The starting design is a nanobody directed at CutA, a bacterial divalent-cation tolerance protein.

Target sequence: MTKAAPAEAAIVMTTAGSEADAESLASAMVESRLAACVQVMPIRSFYVWRGKPQRDAEWLLLIKTRGEHYVALETFIRAHHGYETPEIVMVPVSAGSPDYLAWLTARTELAARA

Starting nanobody: QVQLQESGGGLVQAGGSLKLSCTASGLTISTAPMGWFRQIARKKREFVASIFGSGGSTNYLDSVKGRFIISRDDAKNTLYLQMNSLKPEDTAVYYCAALKLVIRGGNSLFDEYWGQGTQVTVSS

Computed backbone of the complex, before any changes:
């Protein structure tokens, strides 16, 4: 009998306006075990906001985690971006290599270990 | 119960400095995401600085980088914001905020806690 049911692996995606901000968020999420890994990459974003076309240089964060951490991650990211509604989405992982998924689960275990 | 109590606000001339403090009770700040936010009159509350994790990872609003320094004293359970080279546009009510991690219904959640705010006024 497990102490907590295994949660499905997920990728949470969000953006930051600078590389330094992206790296700071990434470090915090990994240290807190809310993420197993956070990949950071530069991107160009094209969208319309309040009727005006936008073209932004941003940094994308790919947050490798479990679905059970999504709400905590969303709250953390929103608190960091208090002025605007940041892009925050979750994509479930439908398949992955068993050893990687086991590693991801172990790195994101919180209450079951306490 | 979690309480956050701010102090250190006031009136200061442009170019001056202030140090804000936030003392927490009911929460261990070394294990909680903590931050400072500000509300400029008639605008939405905006992020200023945060500190998180055992290594004390920090993040800053771009316009305050290099001027503001967030720090904490784990023994006193107190969060600080050192504000240097203050500008009139820094005038705002500054709020201390904390996130407390809880498990509810099988999900990880952060409960949000806020101080009552302290006014910082920077005269030109």

Every structure here is generated by a model, and every effect on binding is predicted from those structures rather than measured. Residues are numbered sequentially along each chain, not by an antibody scheme.

The nanobody sits against a mostly helical face of CutA. Pro33 of CDR1 and Phe52 of CDR2 meet the target's Phe76, while CDR2 also reaches Ser24, Ala28, Ser32 and His80. CDR3 lies along the target's Glu68 to Phe76 and touches its Leu34 and Leu110. Each step mutates the best design so far, called the parent.

## Step 1: Position 52

Q: The binder's Phe52 rests against the target's Ala28, Ser32 and Phe76. What does F52Y do?

A: It underperforms in silico, and the model finds no reliable placement for it. The added hydroxyl may lack room or a hydrogen-bond partner here. The parent stays.

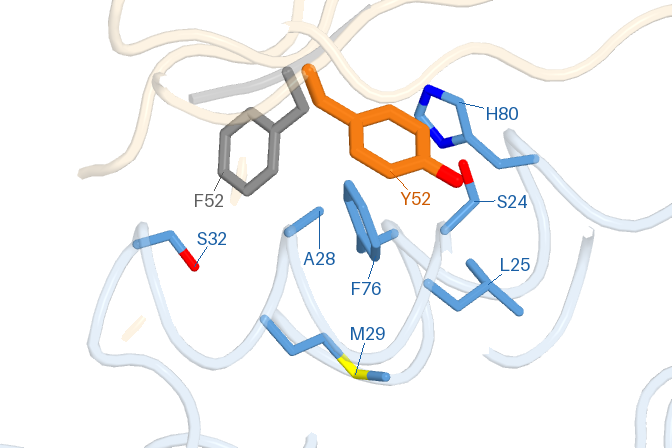
F52Y near the target's Ala28, Ser32 and Phe76, with the old side chain in gray, the new one in orange and target residues in blue. Here and below, any dashes link polar atoms that lie close in one sampled model; some don't hold up in repeat predictions, and the text doesn't count them.

## Step 2: Positions 99, 100, 107 and 109

Q: In CDR3, Leu99 touches the target's Thr75, Lys100 has no steady partner, Asn107 grazes Glu68 and Leu109 meets Val71. How do L99Y, K100I, N107R and L109E fare?

A: Predicted binding is stronger, and this becomes the parent. Tyr99 covers the target's Ala79 as well as Thr75, Arg107 and Glu109 both lie against Val71, and Ile100 makes no lasting contact. Wider coverage of the helix may help, though no single mutation can be credited.

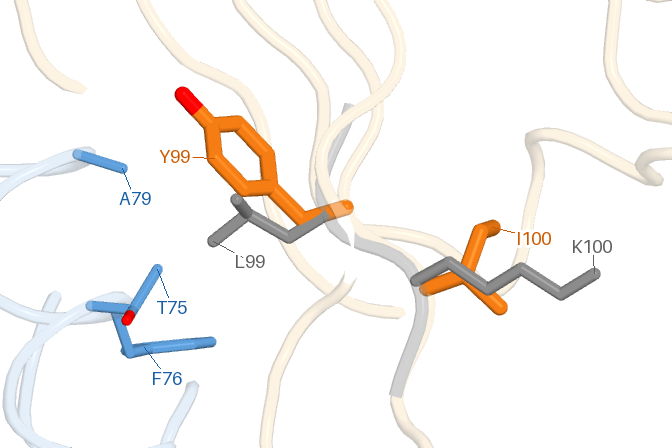
L99Y and K100I with the target's Thr75, Phe76 and Ala79.

## Step 3: Positions 59, 101, 108 and 109

Q: The binder's Asn59, Leu101 and Glu109 contact the target's His80, Leu110 and Val71, respectively. Its Ser108 hydrogen-bonds to His69 and to the backbone of Glu68 and Ala72. What follows from N59S, L101Y, S108F and E109P?

A: The calculation strongly disfavors the set, which has no dependable pose and is dropped. Phenylalanine cannot make serine's side-chain hydrogen bond, and proline constrains the backbone, so either could unsettle CDR3.

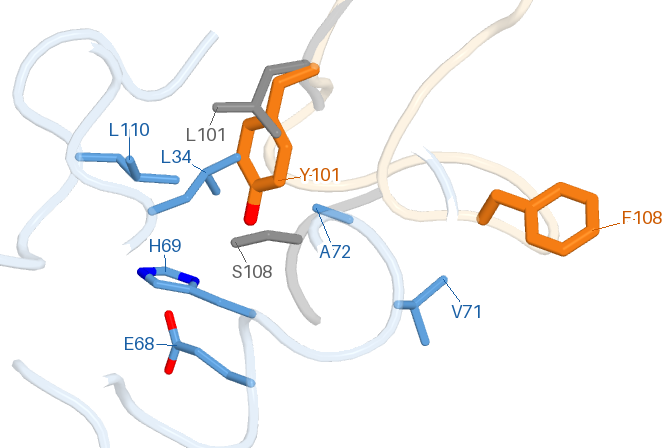
S108F and L101Y laid onto the parent's pose, near the target's Glu68, His69, Ala72 and Leu110.

## Step 4: Positions 99, 100, 107 and 109

Q: The binder's Tyr99 covers the target's Thr75 and Ala79, Arg107 and Glu109 meet Val71, and Ile100 has no regular contact. What about Y99V, I100G, R107D and E109L?

A: Predicted binding is much weaker, with no convincing pose, so the parent stands. Valine's short reach, glycine's flexibility and the charge reversal at 107 are all possible causes.

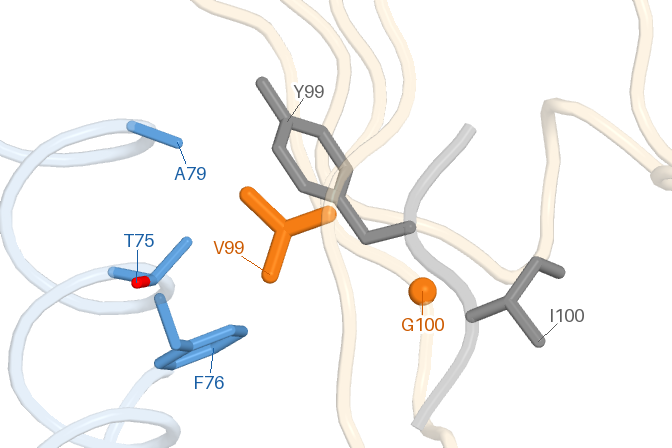
Y99V and I100G with the target's Thr75, Phe76 and Ala79.

## Step 5: Positions 99, 108, 110 and 112

Q: The binder's Phe110 nestles among the target's Leu34, Ala72, Thr75 and Phe76. Its Tyr99 covers Thr75 and Ala79, Ser108 bonds to Glu68, His69 and Ala72, and Glu112 brushes Thr75. Where do Y99I, S108N, F110T and E112N lead?

A: This variant underperforms badly in silico and is set aside. The model cannot place it with confidence, perhaps because two aromatic rings leave the interface at once.

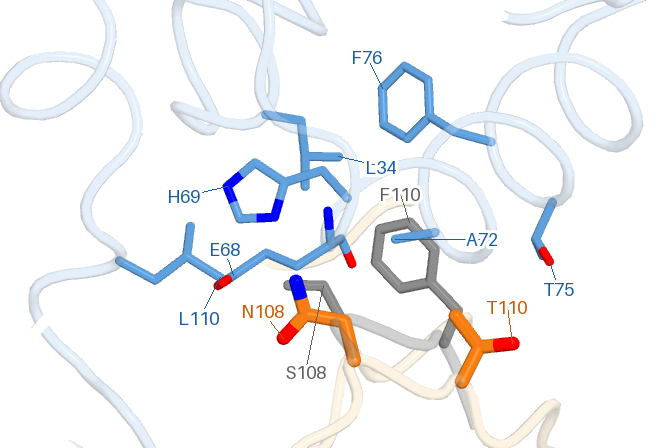
S108N and F110T on the parent's pose, with the target's Leu34, His69, Ala72 and Phe76.

## Step 6: Positions 54, 58, 59 and 101

Q: The binder's Ser54 skims the target's Glu31, Thr58 bonds to Ser24 through its backbone, Asn59 meets His80 and Leu101 meets Leu110. What comes of S54M, T58I, N59D and L101F?

A: The combination is predicted to be very damaging and is discarded. With no trustworthy pose to inspect, the contacts cannot tell us which mutation matters.

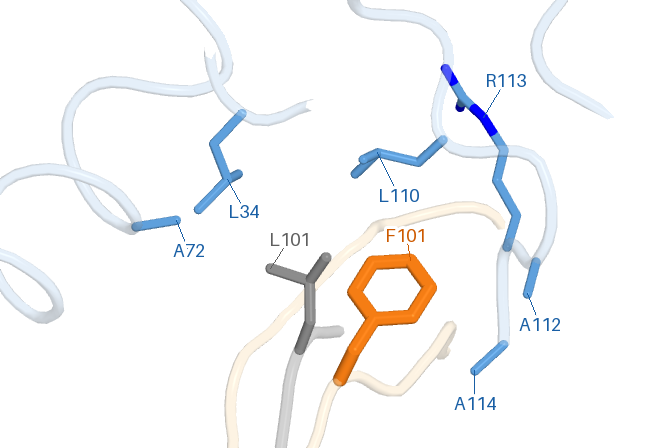
L101F on the parent's pose, near the target's Leu34, Ala72 and Leu110.

## Step 7: Positions 33 and 110

Q: The binder's Pro33 and Phe110 both touch the target's Phe76, and Phe110 also meets Leu34, Ala72 and Thr75. How does P33E with F110G compare?

A: The pair is heavily disfavored by the calculation, yields no reliable pose and is not kept. Glycine probably leaves a cavity, while glutamate brings a charge to a nonpolar patch.

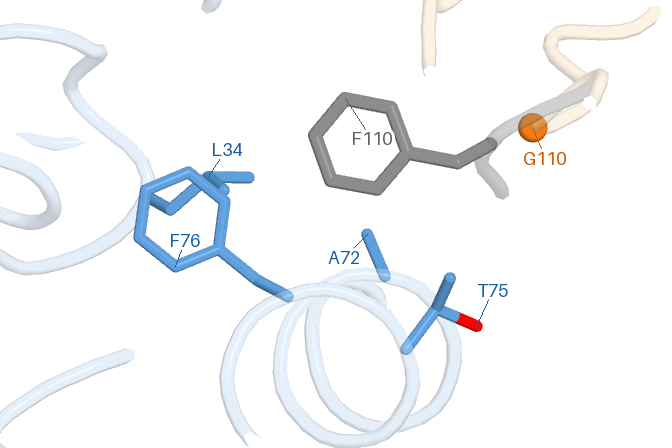
F110G on the parent's pose, amid the target's Leu34, Ala72, Thr75 and Phe76.

## Step 8: Position 107

Q: The binder's Arg107 lies against the target's Val71. What does R107D do alone?

A: Predicted binding is weaker and the placement uncertain, so arginine stays. Aspartate is too short to offer the same packing surface, and its charge may be unwelcome near the target's Glu68.

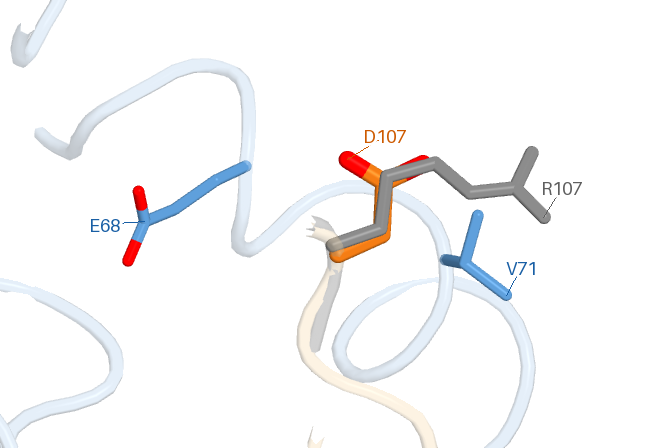
R107D beside the target's Glu68 and Val71.

## Step 9: Positions 99, 107, 109 and 111

Q: The binder's Tyr99 sits on the target's Thr75 and Ala79, Arg107 and Glu109 share Val71, and Asp111 has no consistent partner. What happens with Y99V, R107D, E109V and D111E?

A: The variant underperforms by a wide margin in silico, lacks a credible pose and is dropped. R107D is already disfavored alone, and the larger loss suggests that the other mutations add to the cost.

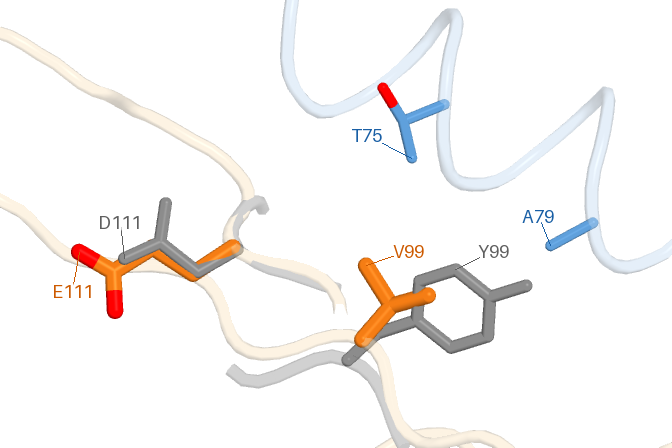
Y99V and D111E on the parent's pose, with the target's Thr75 and Ala79.

## Step 10: Position 33

Q: In CDR1, Pro33 touches only the target's Phe76. What is the effect of P33L?

A: It is predicted to be advantageous and joins the parent. Leu33 keeps Phe76 and extends to Ala79 and His80, so a longer nonpolar side chain seems to fill spare room. The binder's Ser50 gains contact with His80 and its Phe52 with Ser32, although Gly55 loses a backbone hydrogen bond to Glu31.

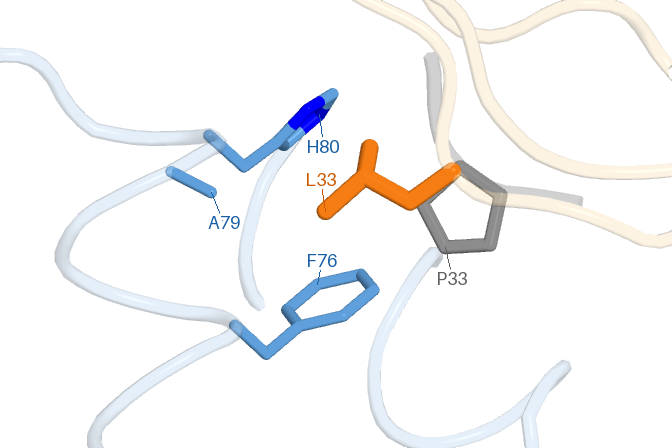
P33L against the target's Phe76, Ala79 and His80.

## Step 11: Positions 55 and 59

Q: The binder's Gly55 now only brushes the target's Glu31, while Asn59 leans on His80 and bonds to its backbone. What do G55S and N59S bring?

A: The pair outperforms the parent in silico and replaces it. Ser55 bonds to Glu31 through both backbone and side chain, Ser59 preserves the His80 contacts, and the binder's Ser57 gains a bond to His80. Small hydroxyl groups appear to suit this polar edge, though the two mutations' shares are unknown.

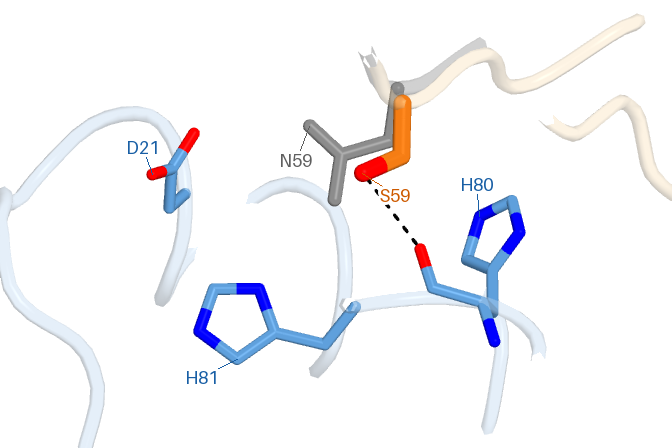
N59S with the target's Asp21, His80 and His81.

## Step 12: Position 52

Q: The binder's Phe52 now spans the target's Ala28, Glu31, Ser32 and Phe76. How does F52Q fare?

A: Predicted binding is far weaker, and phenylalanine remains. Gln52 retains only Phe76. The binder's Phe37 picks up Ala79, but Leu33 loses it, and Ser50 and Ser54 lose hydrogen bonds to His80 and Glu31. Taken with F52Y, this suggests that the site prefers a wholly nonpolar ring, which also steadies its neighbors.

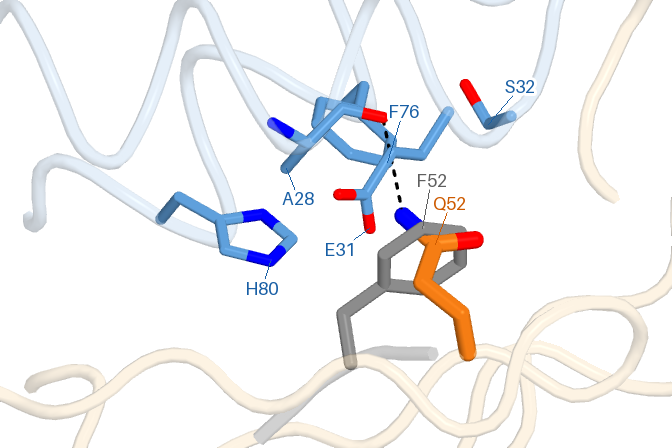
F52Q among the target's Ala28, Glu31, Ser32 and Phe76.

## Step 13: Position 99

Q: The binder's Tyr99 lies across the target's Thr75 and Ala79. What does Y99T do?

A: It is predicted to be severely damaging, with no settled pose, and is rejected. Threonine keeps a hydroxyl but is probably too short to cover both target residues.

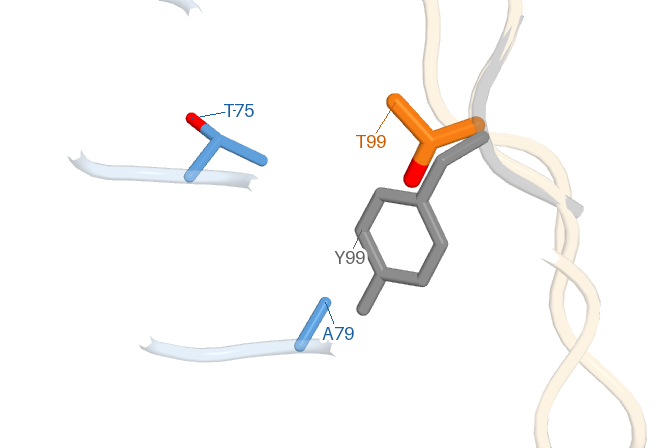
Y99T on the parent's pose, beside the target's Thr75 and Ala79.

## Step 14: Position 54

Q: The binder's Ser54 bonds to the target's Glu31 through backbone and side chain. What about S54N?

A: The mutation is predicted to be tolerated, without a clear gain, so serine stays. Asn54 keeps only the backbone bond, and the binder's Ser50 loses its bond to the backbone of His80. The side-chain bond at 54 therefore seems dispensable.

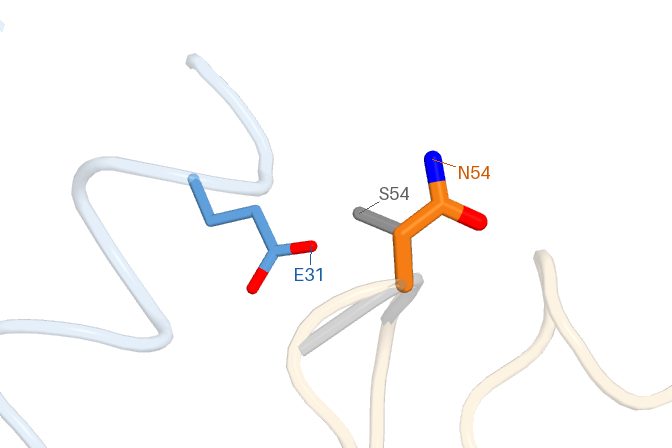
S54N next to the target's Glu31.

## Step 15: Position 99

Q: With the binder's Tyr99 still on the target's Thr75 and Ala79, what does Y99F change?

A: Predicted binding is about the same, and the parent keeps tyrosine. Phe99 covers the same two residues, which implies that the ring does the work and the hydroxyl adds little.

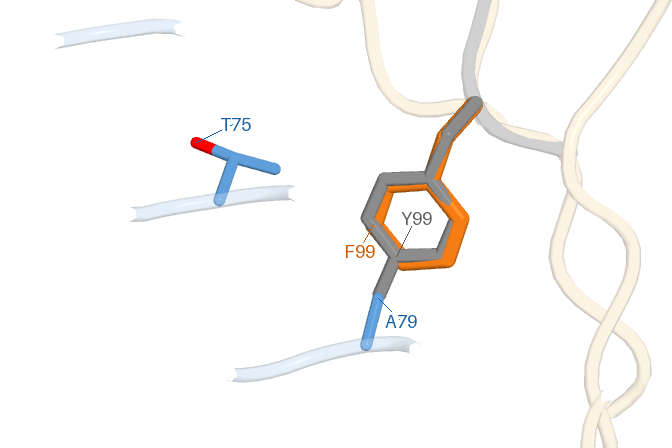
Y99F over the target's Thr75 and Ala79.

## Step 16: Positions 50, 59, 106 and 110

Q: The binder's Ser50 and Ser59 bond to the target's His80, Gly106 grazes Glu68, and Phe110 contacts Leu34, Ala72, Thr75 and Phe76. What results from S50Q, S59L, G106K and F110L?

A: The calculation disfavors this variant sharply and offers no firm pose, so it is dropped. Crowding around His80 and a smaller side chain at 110 are both plausible causes.

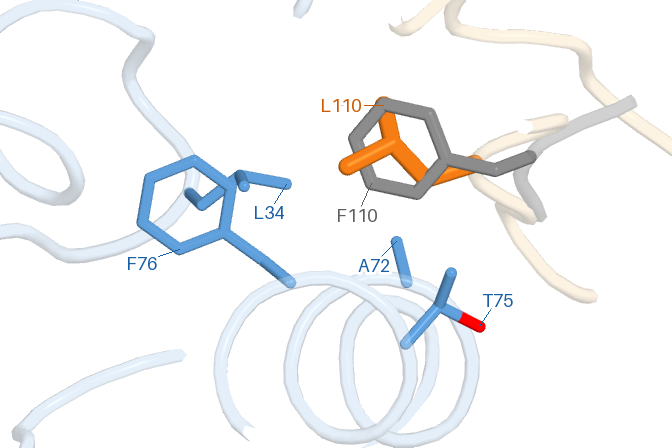
F110L among the target's Leu34, Ala72, Thr75 and Phe76.

## Step 17: Positions 53 and 99

Q: The binder's Gly53 makes slight contact with the target's Glu31, and Tyr99 covers Thr75 and Ala79. How do G53H and Y99L perform?

A: They underperform markedly in silico, leave the pose unresolved and are not adopted. Histidine may crowd CDR2. Leucine is compatible with the starting pose but reaches only Thr75 there, so it may give up Ala79.

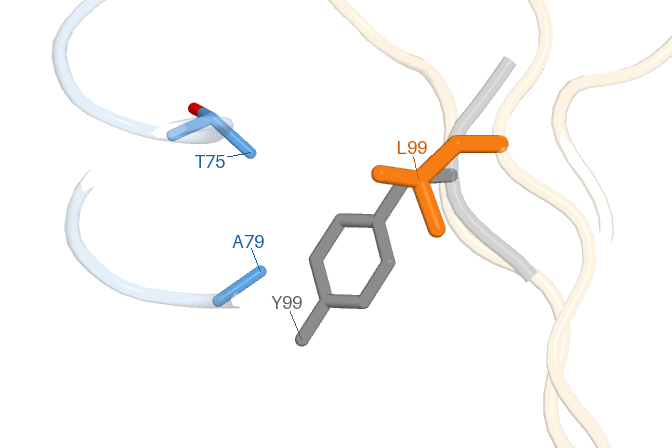
Y99L with the target's Thr75 and Ala79.

## Step 18: Position 99

Q: What happens when Y99R alters the binder's contact with the target's Thr75 and Ala79?

A: Predicted binding is much weaker, no reliable pose emerges, and tyrosine stays. Arginine has length, but a flexible, charged chain is probably a poor substitute for a flat ring here.

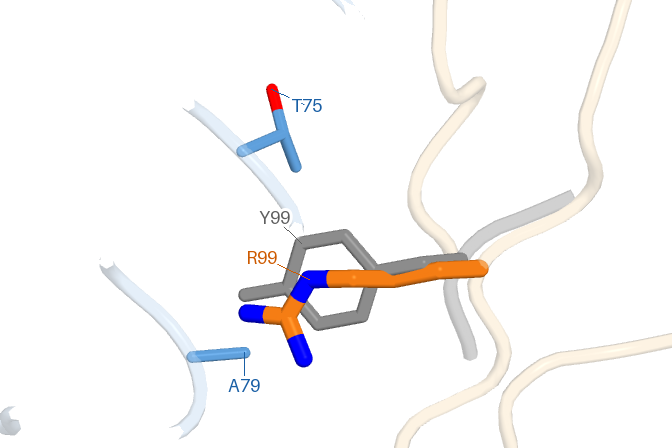
Y99R near the target's Thr75 and Ala79.

## The resulting design

The best design is the parent from step 11, carrying P33L, G55S, N59S, L99Y, K100I, N107R and L109E. Its predicted binding is far stronger than the starting design's, and its modelled interface is moderately confident.

Final nanobody: QVQLQESGGGLVQAGGSLKLSCTASGLTISTALMGWFRQIARKKREFVASIFGSSGSTSYLDSVKGRFIISRDDAKNTLYLQMNSLKPEDTAVYYCAAYILVIRGGRSEFDEYWGQGTQVTVSS

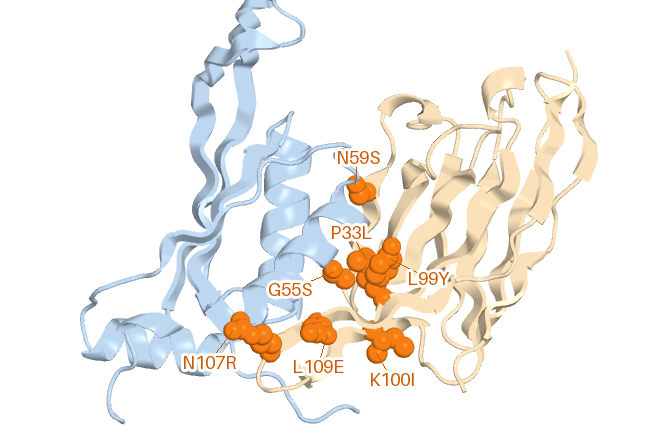
The whole final complex, with the target in pale blue, the binder in pale orange and side chains that differ from the start as orange spheres.

## What this target wants

The predictions favor nonpolar cover around the target's Phe76, supplied by the binder's Leu33, Phe52 and Phe110, and a tyrosine or phenylalanine at 99 across Thr75 and Ala79. Support for Phe110 is less direct, since it is only ever changed alongside other residues. In the model, the binder's Leu101 and Ile103 cover the target's Leu110, and framework Phe47 lies along Ala79 to Gly82.

Around this core, the favored design uses small hydrogen-bonding side chains: serines at 54 and 55 for the target's Glu31, at 50, 57 and 59 for His80, and at 108 for His69. Asparagine is tolerated at 54. Near the target's Val71 and Glu68, arginine at 107 is preferred to aspartate.

The calculations advise against tyrosine or glutamine at 52, threonine or arginine at 99, and combinations that strip away the ring at 110 or put bulky groups in place of the serines at 50, 59 or 108.